Student: The target is Nitrilase/cyanide hydratase and apolipoprotein N-acyltransferase.

Target sequence: MKQSERVEQLLNLIQENPGLRICPMVDSEVVADDCYGWWVASWGEAKVEEIWNDDERVYIRSEDEDGLIEVLFDNDDDLTEEEAEKIVSSYEWEKVIAVRIHP

Starting nanobody, numbered sequentially along the chain: DVQLVESGGGLVQAGGSLRLSCAASGFLEYVILMYWGRQAPGKGREWVSGITVRNGTTYYASSVKGRFTISRDNAKNTLYLQMNNLKPEDTALYYCATFKPIAKNSPLVHRYWGQGTQVTVSS

Computed backbone of the complex, before any changes:
């Protein structure tokens, strides 16, 4: 996909969601080492996502929900699937316009 | 380190109403979800209704939706369940429960229970 199409996608999302925070999500491969203050990267896909930061990493609900549920089951044998789903739904998810940034 | 005390149960005729209360105390910081469950004699536990602490989002089991209303008084740390149009199948021990993260910003949680309050609905 050309960069111009990706920028147009983002503009449409901003127009449709004027109150949402724009959240750049930088691929770890963009930062090759810590010798430079700035790295040049490519503009990637933009999408409305729910995200949550637990102070160690960022979770993306559409990608990480099943893994979070599995971790809960591993730590409580008495937990039901319904209970796990409700717990994950109760995290401090923030709805954002997530913009991927690639090498 | 969370204590939950339920009250408001009793005997009621079918079609009647009851209001359950759950007083929460102790270390309530970071509690994320409070809910009501119930257990009828000889049956497993059933999720009834829950409410998130942060946003106040409510959840209901299909068997009680439209008849039961969950609410919370943040100032008193008290959870309520208004039960209307009660049916004999609603007869159960109703208990209050909460999930609290094991540490600030942890996805893992501890579960805390109350002792429960008996609701009996006669035909």
């Amino acid at each position: 996909m050309k960069q111009s199409e990706r920028v147009e996608q983002l503009l449409n999302l901003i127009q449709e969601n004027p109150g949402l925070r724009i959240c750049p999500m930088v691929d770890s491969e963009v930062v090759a080492d810590d010798c430079y203050g700035w790295w040049v990267a490519s503009w990637g896909e933009a999408k409305v996502e729910e995200i949550w930061n637990d102070d160690e990493r960022v979770y993306i609900r559409s990608e990480d929900e099943d893994g979070l549920i599995e971790v809960l089951f591993d730590n409580d044998d008495d937990l039901t699937e319904e209970e796990a789903e409700k717990i994950v739904s109760s995290y401090e998810w923030e709805k954002v316009i997530a913009v991927r940034i690639h090498p | 380190d969370v204590q939950l005390v339920e009250s408001g149960g009793g005997l009621v005729q079918a079609g009647g109403s009851l209001r359950l209360s759950c007083a929460a105390s102790g270390f309530l910081e970071y509690v994320i979800l409070m809910y009501w469950g119930r257990q009828a004699p000889g049956k497993g536990r059933e999720w009834v209704s829950g409410i998130t602490v942060r946003n106040g989002t409510t959840y209901y089991a299909s068997s009680v939706k439209g008849r039961f209303t969950i609410s919370r008084d943040n100032a008193k740390n008290t959870l309520y369940l208004q039960m209307n149009n009660l049916k004999p199948e609603d007869t159960a021990l109703y208990y209050c429960a909460t999930f609290k993260p094991i540490a600030k910003n942890s996805p893992l949680v501890h579960r805390y229970w109350g002792q429960g309050t008996q609701v009996t609905v006669s035909s």

Tutor: All structures and changes in binding here are computed predictions, with no measurement to confirm them.

Student: What does Y59D in the binder's CDR2 do?

Tutor: It is predicted to boost binding greatly. Tyrosine only rests against target K86, while aspartate keeps that contact and adds a salt bridge, so charge pairing probably explains the gain. This mutant becomes the best design so far.

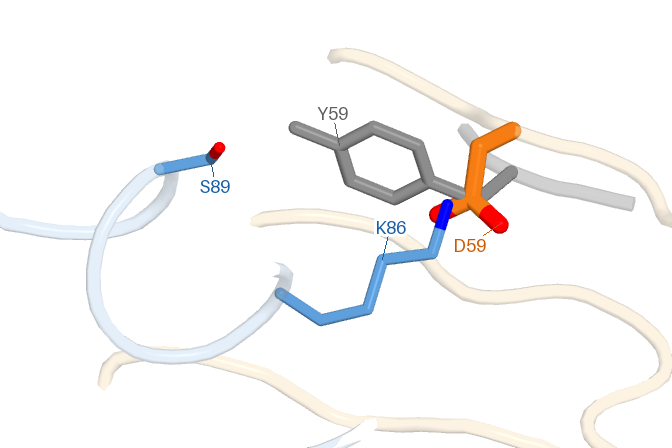
Y59D beside target K86 and S89, with the old side chain gray, the new one orange and target residues blue. Here and below, any dashes link polar atoms that lie close in one sampled model; the discussion ignores those that don't recur across predictions.

Student: What about adding F99Y and L108V in CDR3?

Tutor: Together they are predicted to diminish binding sharply. Tyrosine keeps phenylalanine's contacts with target L79 and I87, but valine only grazes target V71 and N75, where leucine sits against N75. Either a hydroxyl beside nonpolar residues or the shorter reach could be responsible.

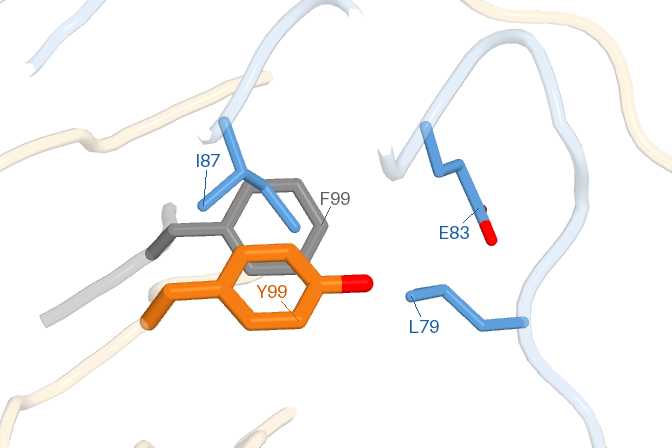
F99Y beside target L79, E83 and I87.

Student: And G56S in CDR2?

Tutor: Predicted binding is essentially unchanged. Neither residue makes lasting contact with the target, and glycine stays.

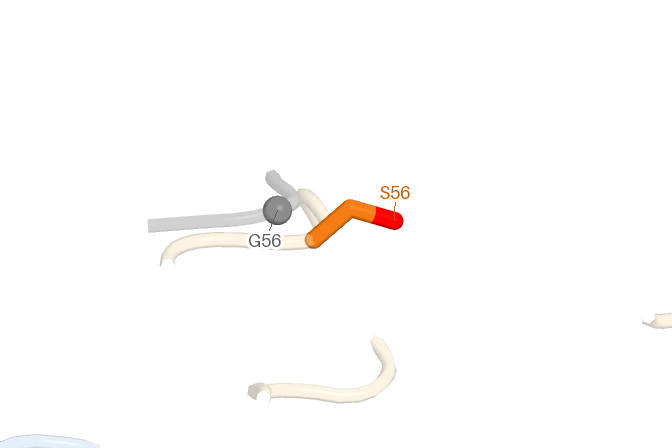
G56S, with no target residue near enough to draw.

Student: How do V31I in CDR1 and P101L in CDR3 fare?

Tutor: This pair is predicted to boost binding, and both carry forward. Leucine reaches target Y91, where proline has no stable contact, while binder position 31 stays off the target. Nonpolar packing on the ring is a plausible cause, though this mutant cannot separate the substitutions.

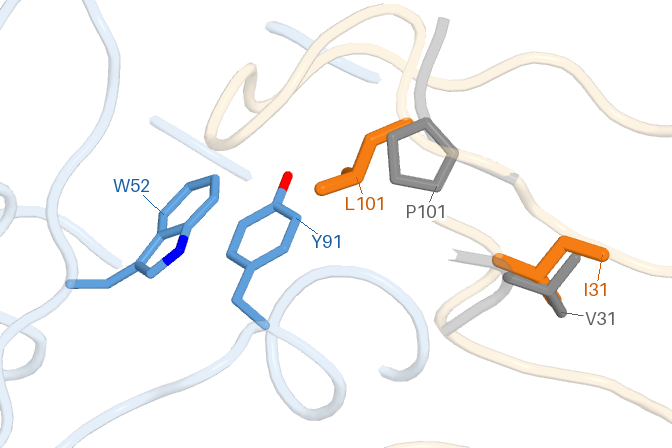
P101L and V31I, with target W52 and Y91.

Student: What happens with T52I and D59Y in CDR2?

Tutor: They are predicted to diminish binding. Isoleucine touches target S89 as well as threonine's partner S90, but tyrosine trades the salt bridge to target K86 for simple packing. The lost charge pair may outweigh the added contact.

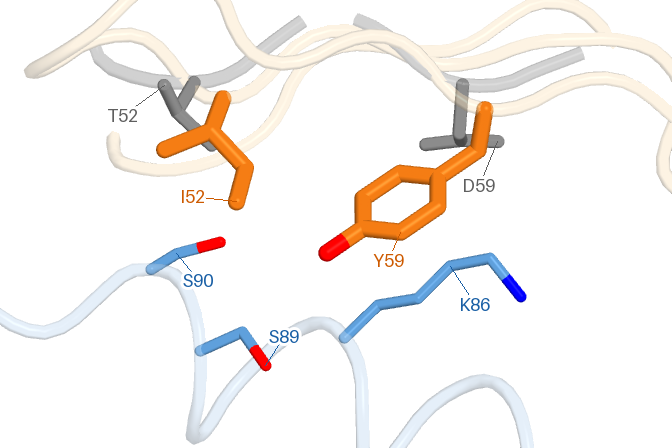
T52I and D59Y beside target K86, S89 and S90.

Student: And F99K?

Tutor: Lysine is predicted to diminish binding severely. Phenylalanine lies against target L79 and I87, a greasy patch likely to suit a charge poorly. The mutant has no reliable modelled placement, so its contacts are unknown.

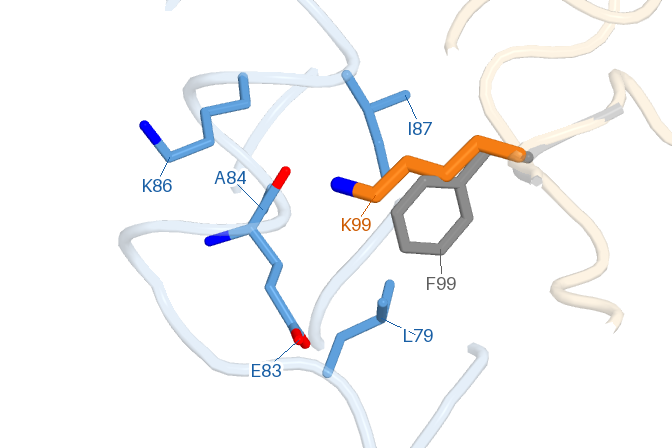
F99K laid onto the earlier design's pose, with target L79, E83, A84, K86 and I87.

Student: What does L108I do?

Tutor: It is predicted to diminish binding. Leucine packs against target N75, which isoleucine only brushes. The two are the same size, so branching nearer the backbone may fit this helix less well.

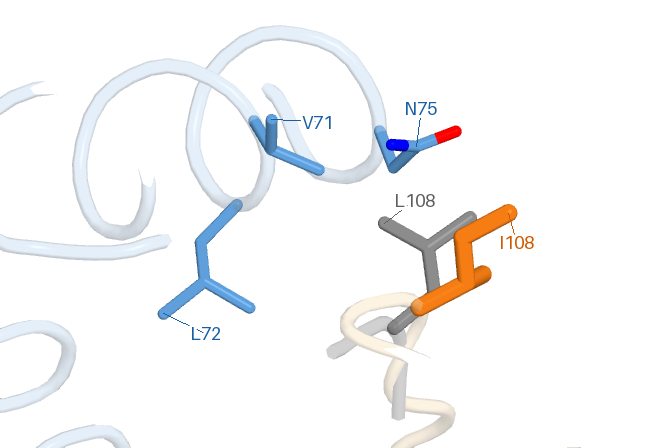
L108I beside target V71, L72 and N75.

Student: How about D59S with L101P?

Tutor: The combination is predicted to diminish binding greatly. Serine cannot form aspartate's salt bridge to target K86, and proline gives up leucine's contact with target Y91. Two separate holds on the target go at once.

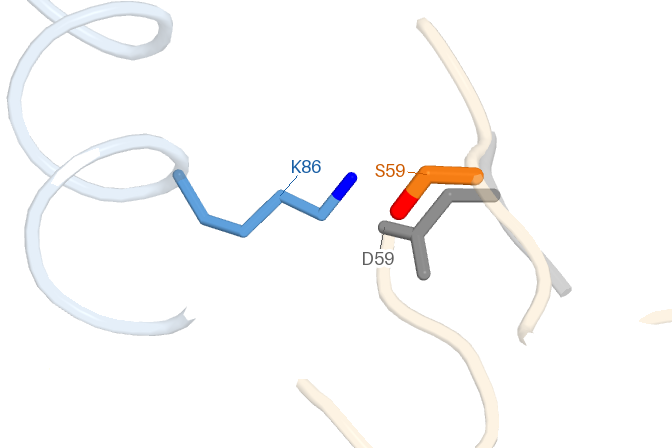
D59S beside target K86.

Student: And S106M with V109D, in CDR3?

Tutor: These are predicted to diminish binding, and the binder shifts position. Methionine loses serine's faint contacts with target W52 and D54. Valine's packing on target I87 gives way to an aspartate against target D76. Repulsion between the acids may contribute, but neither substitution is isolated.

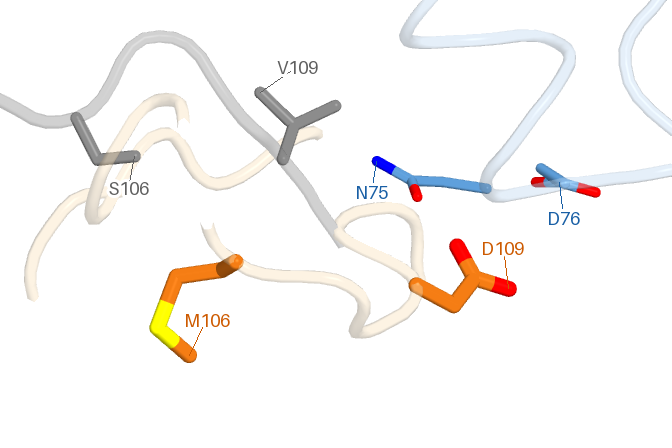
V109D and S106M, with the old binder laid onto the new pose, near target N75 and D76.

Student: What does L101P do alone?

Tutor: By itself it is predicted to diminish binding. The contact with target Y91 disappears, as do those of binder L33 with target I87 and binder N105 with target N53. Since binder I31 remains, this shows that leucine contributes in its own right.

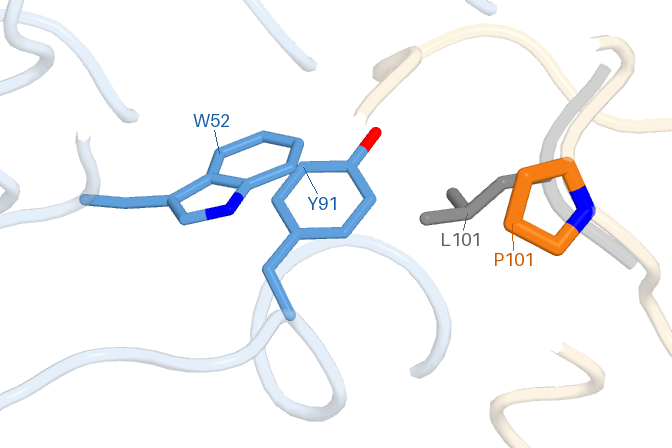
L101P beside target W52 and Y91.

Student: And D59S alone?

Tutor: That is also predicted to diminish binding, though less than when paired with L101P. Serine scarcely reaches target K86, and the salt bridge is gone. Being small and polar seems insufficient without the negative charge.

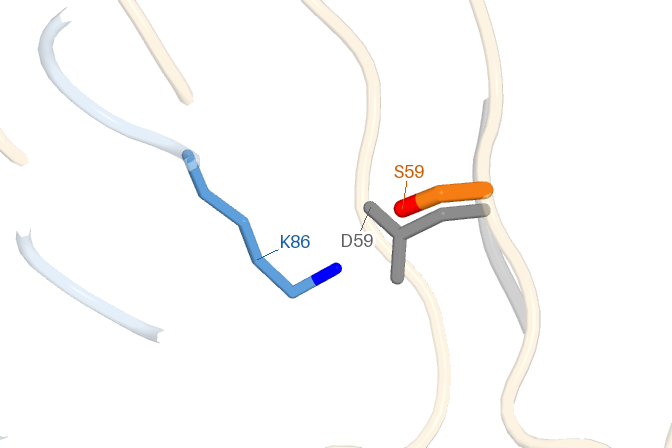
D59S with target K86.

Student: What about L108E?

Tutor: Glutamate is predicted to diminish binding steeply. It meets target N75 just as leucine does, so the contacts do not explain the result. Possibly an acid is unwelcome near target D76 and D78.

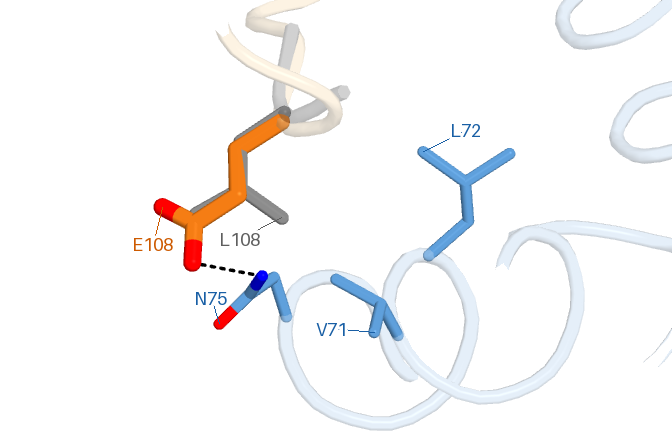
L108E beside target V71, L72 and N75.

Student: How do N105Y and P107K in CDR3 fare?

Tutor: This mutant is predicted to diminish binding. Tyrosine touches target E56, giving up asparagine's packing on target N53 and D54 and its hydrogen bond to the N53 backbone. Lysine keeps target W52, reaches V71 and pairs with D54, but loses proline's packing on target L68 and Y91 and its backbone hydrogen bond to Y91. The new salt bridge apparently cannot compensate.

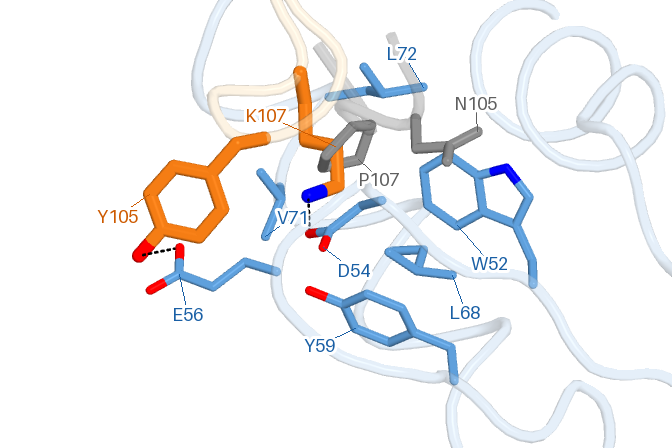
P107K and N105Y among target W52, D54, E56, Y59, L68, V71 and L72.

Student: And R54Y in CDR2?

Tutor: The substitution is predicted to boost binding, and it joins the best design so far. Arginine rests only on target E92, whereas tyrosine also lies against target Y91 and hydrogen-bonds to the W93 backbone. A ring tipped with a hydroxyl seems to suit this loop.

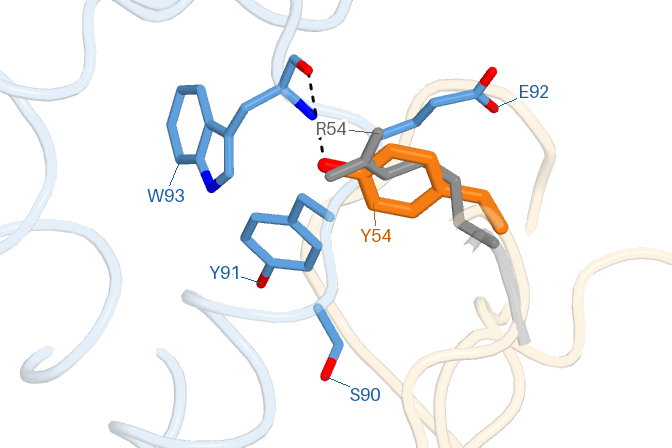
R54Y beside target S90, Y91, E92 and W93.

Student: What about D59W with P107V?

Tutor: Together they are predicted to diminish binding. Tryptophan touches target K86 without the salt bridge. Valine keeps most of proline's contacts, including the backbone hydrogen bond, but packs against target L72 instead of Y91. The lost charge fits the other results at binder position 59, though valine may share the cost.

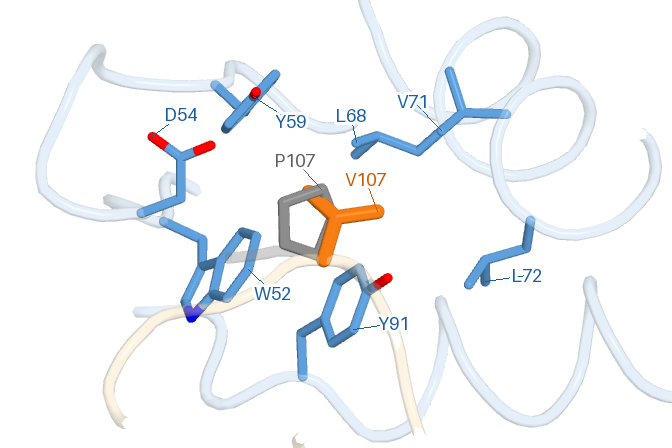
P107V among target residues including W52, L68, L72 and Y91.

Student: And T52V?

Tutor: Binding is predicted to stay about level, so threonine is retained. The similarly shaped valine keeps the packing on target S90 without the hydrogen bond, suggesting that bond adds little.

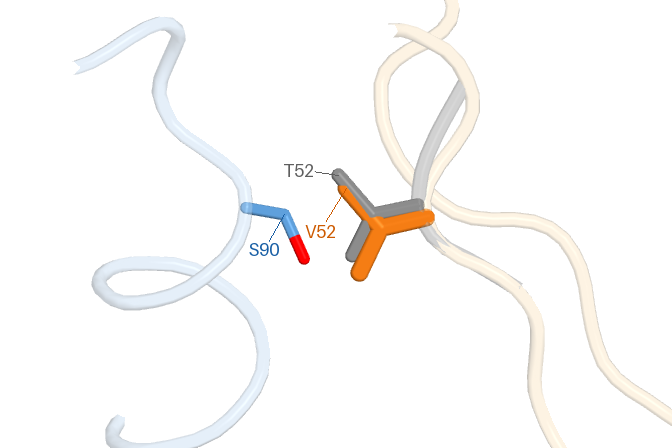
T52V beside target S90.

Student: What do Y54R and F99M do?

Tutor: They are predicted to diminish binding greatly. Arginine forms a salt bridge with target E92 but loses tyrosine's contacts with Y91 and W93. Methionine keeps target I87 but misses L79. Losing either ring could matter, and their shares are unresolved.

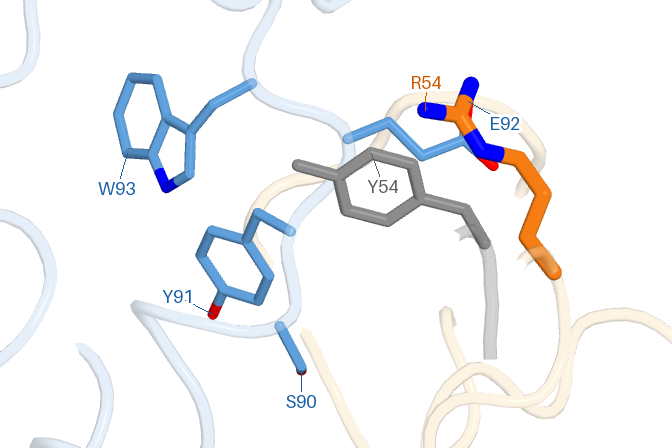
Y54R beside target S90, Y91, E92 and W93.

Student: And T52I with Y54R?

Tutor: That pair is predicted to diminish binding. Isoleucine adds contact with target S89 but loses the hydrogen bond to S90. Arginine bonds to the backbone of target S89 and Y91 instead of W93, loses the packing on Y91, and approaches target R61. Lost ring packing and repulsion between the arginines may both count.

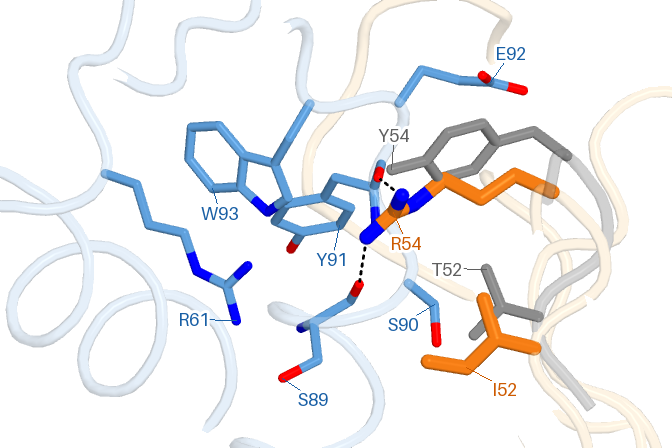
Y54R and T52I among target R61, S89, S90, Y91, E92 and W93.

Student: Which design is best overall?

Tutor: The one carrying V31I, R54Y, Y59D and P101L, which together are predicted to boost binding greatly over the start.

Its sequence: DVQLVESGGGLVQAGGSLRLSCAASGFLEYIILMYWGRQAPGKGREWVSGITVYNGTTDYASSVKGRFTISRDNAKNTLYLQMNNLKPEDTALYYCATFKLIAKNSPLVHRYWGQGTQVTVSS

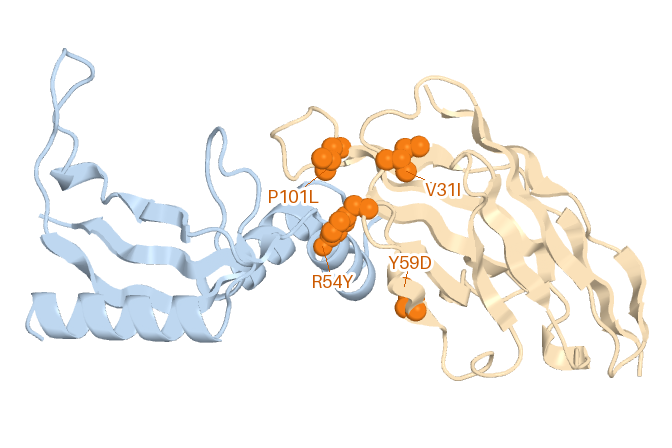
The whole final complex, with the target pale blue, the binder pale orange and side chains that differ from the start as orange spheres.

Student: What does this target want from a binder?

Tutor: The predictions favor aspartate at binder position 59 to pair with target K86, tyrosine at 54 against the target loop from Y91 to W93, and leucine at 101 on target Y91. They also favor keeping binder F99 on target L79 and I87, and binder L108 against target N75. Binder N105, P107 and V109 look worth keeping, though that evidence comes only from paired substitutions. Binder position 52 accepts threonine or valine, and 56 glycine or serine.

They disfavor removing the charge at binder position 59, placing lysine at 99, or putting glutamate or isoleucine at 108. Charge appears useful opposite target K86, while the packing sites seem to prefer uncharged side chains of matching shape.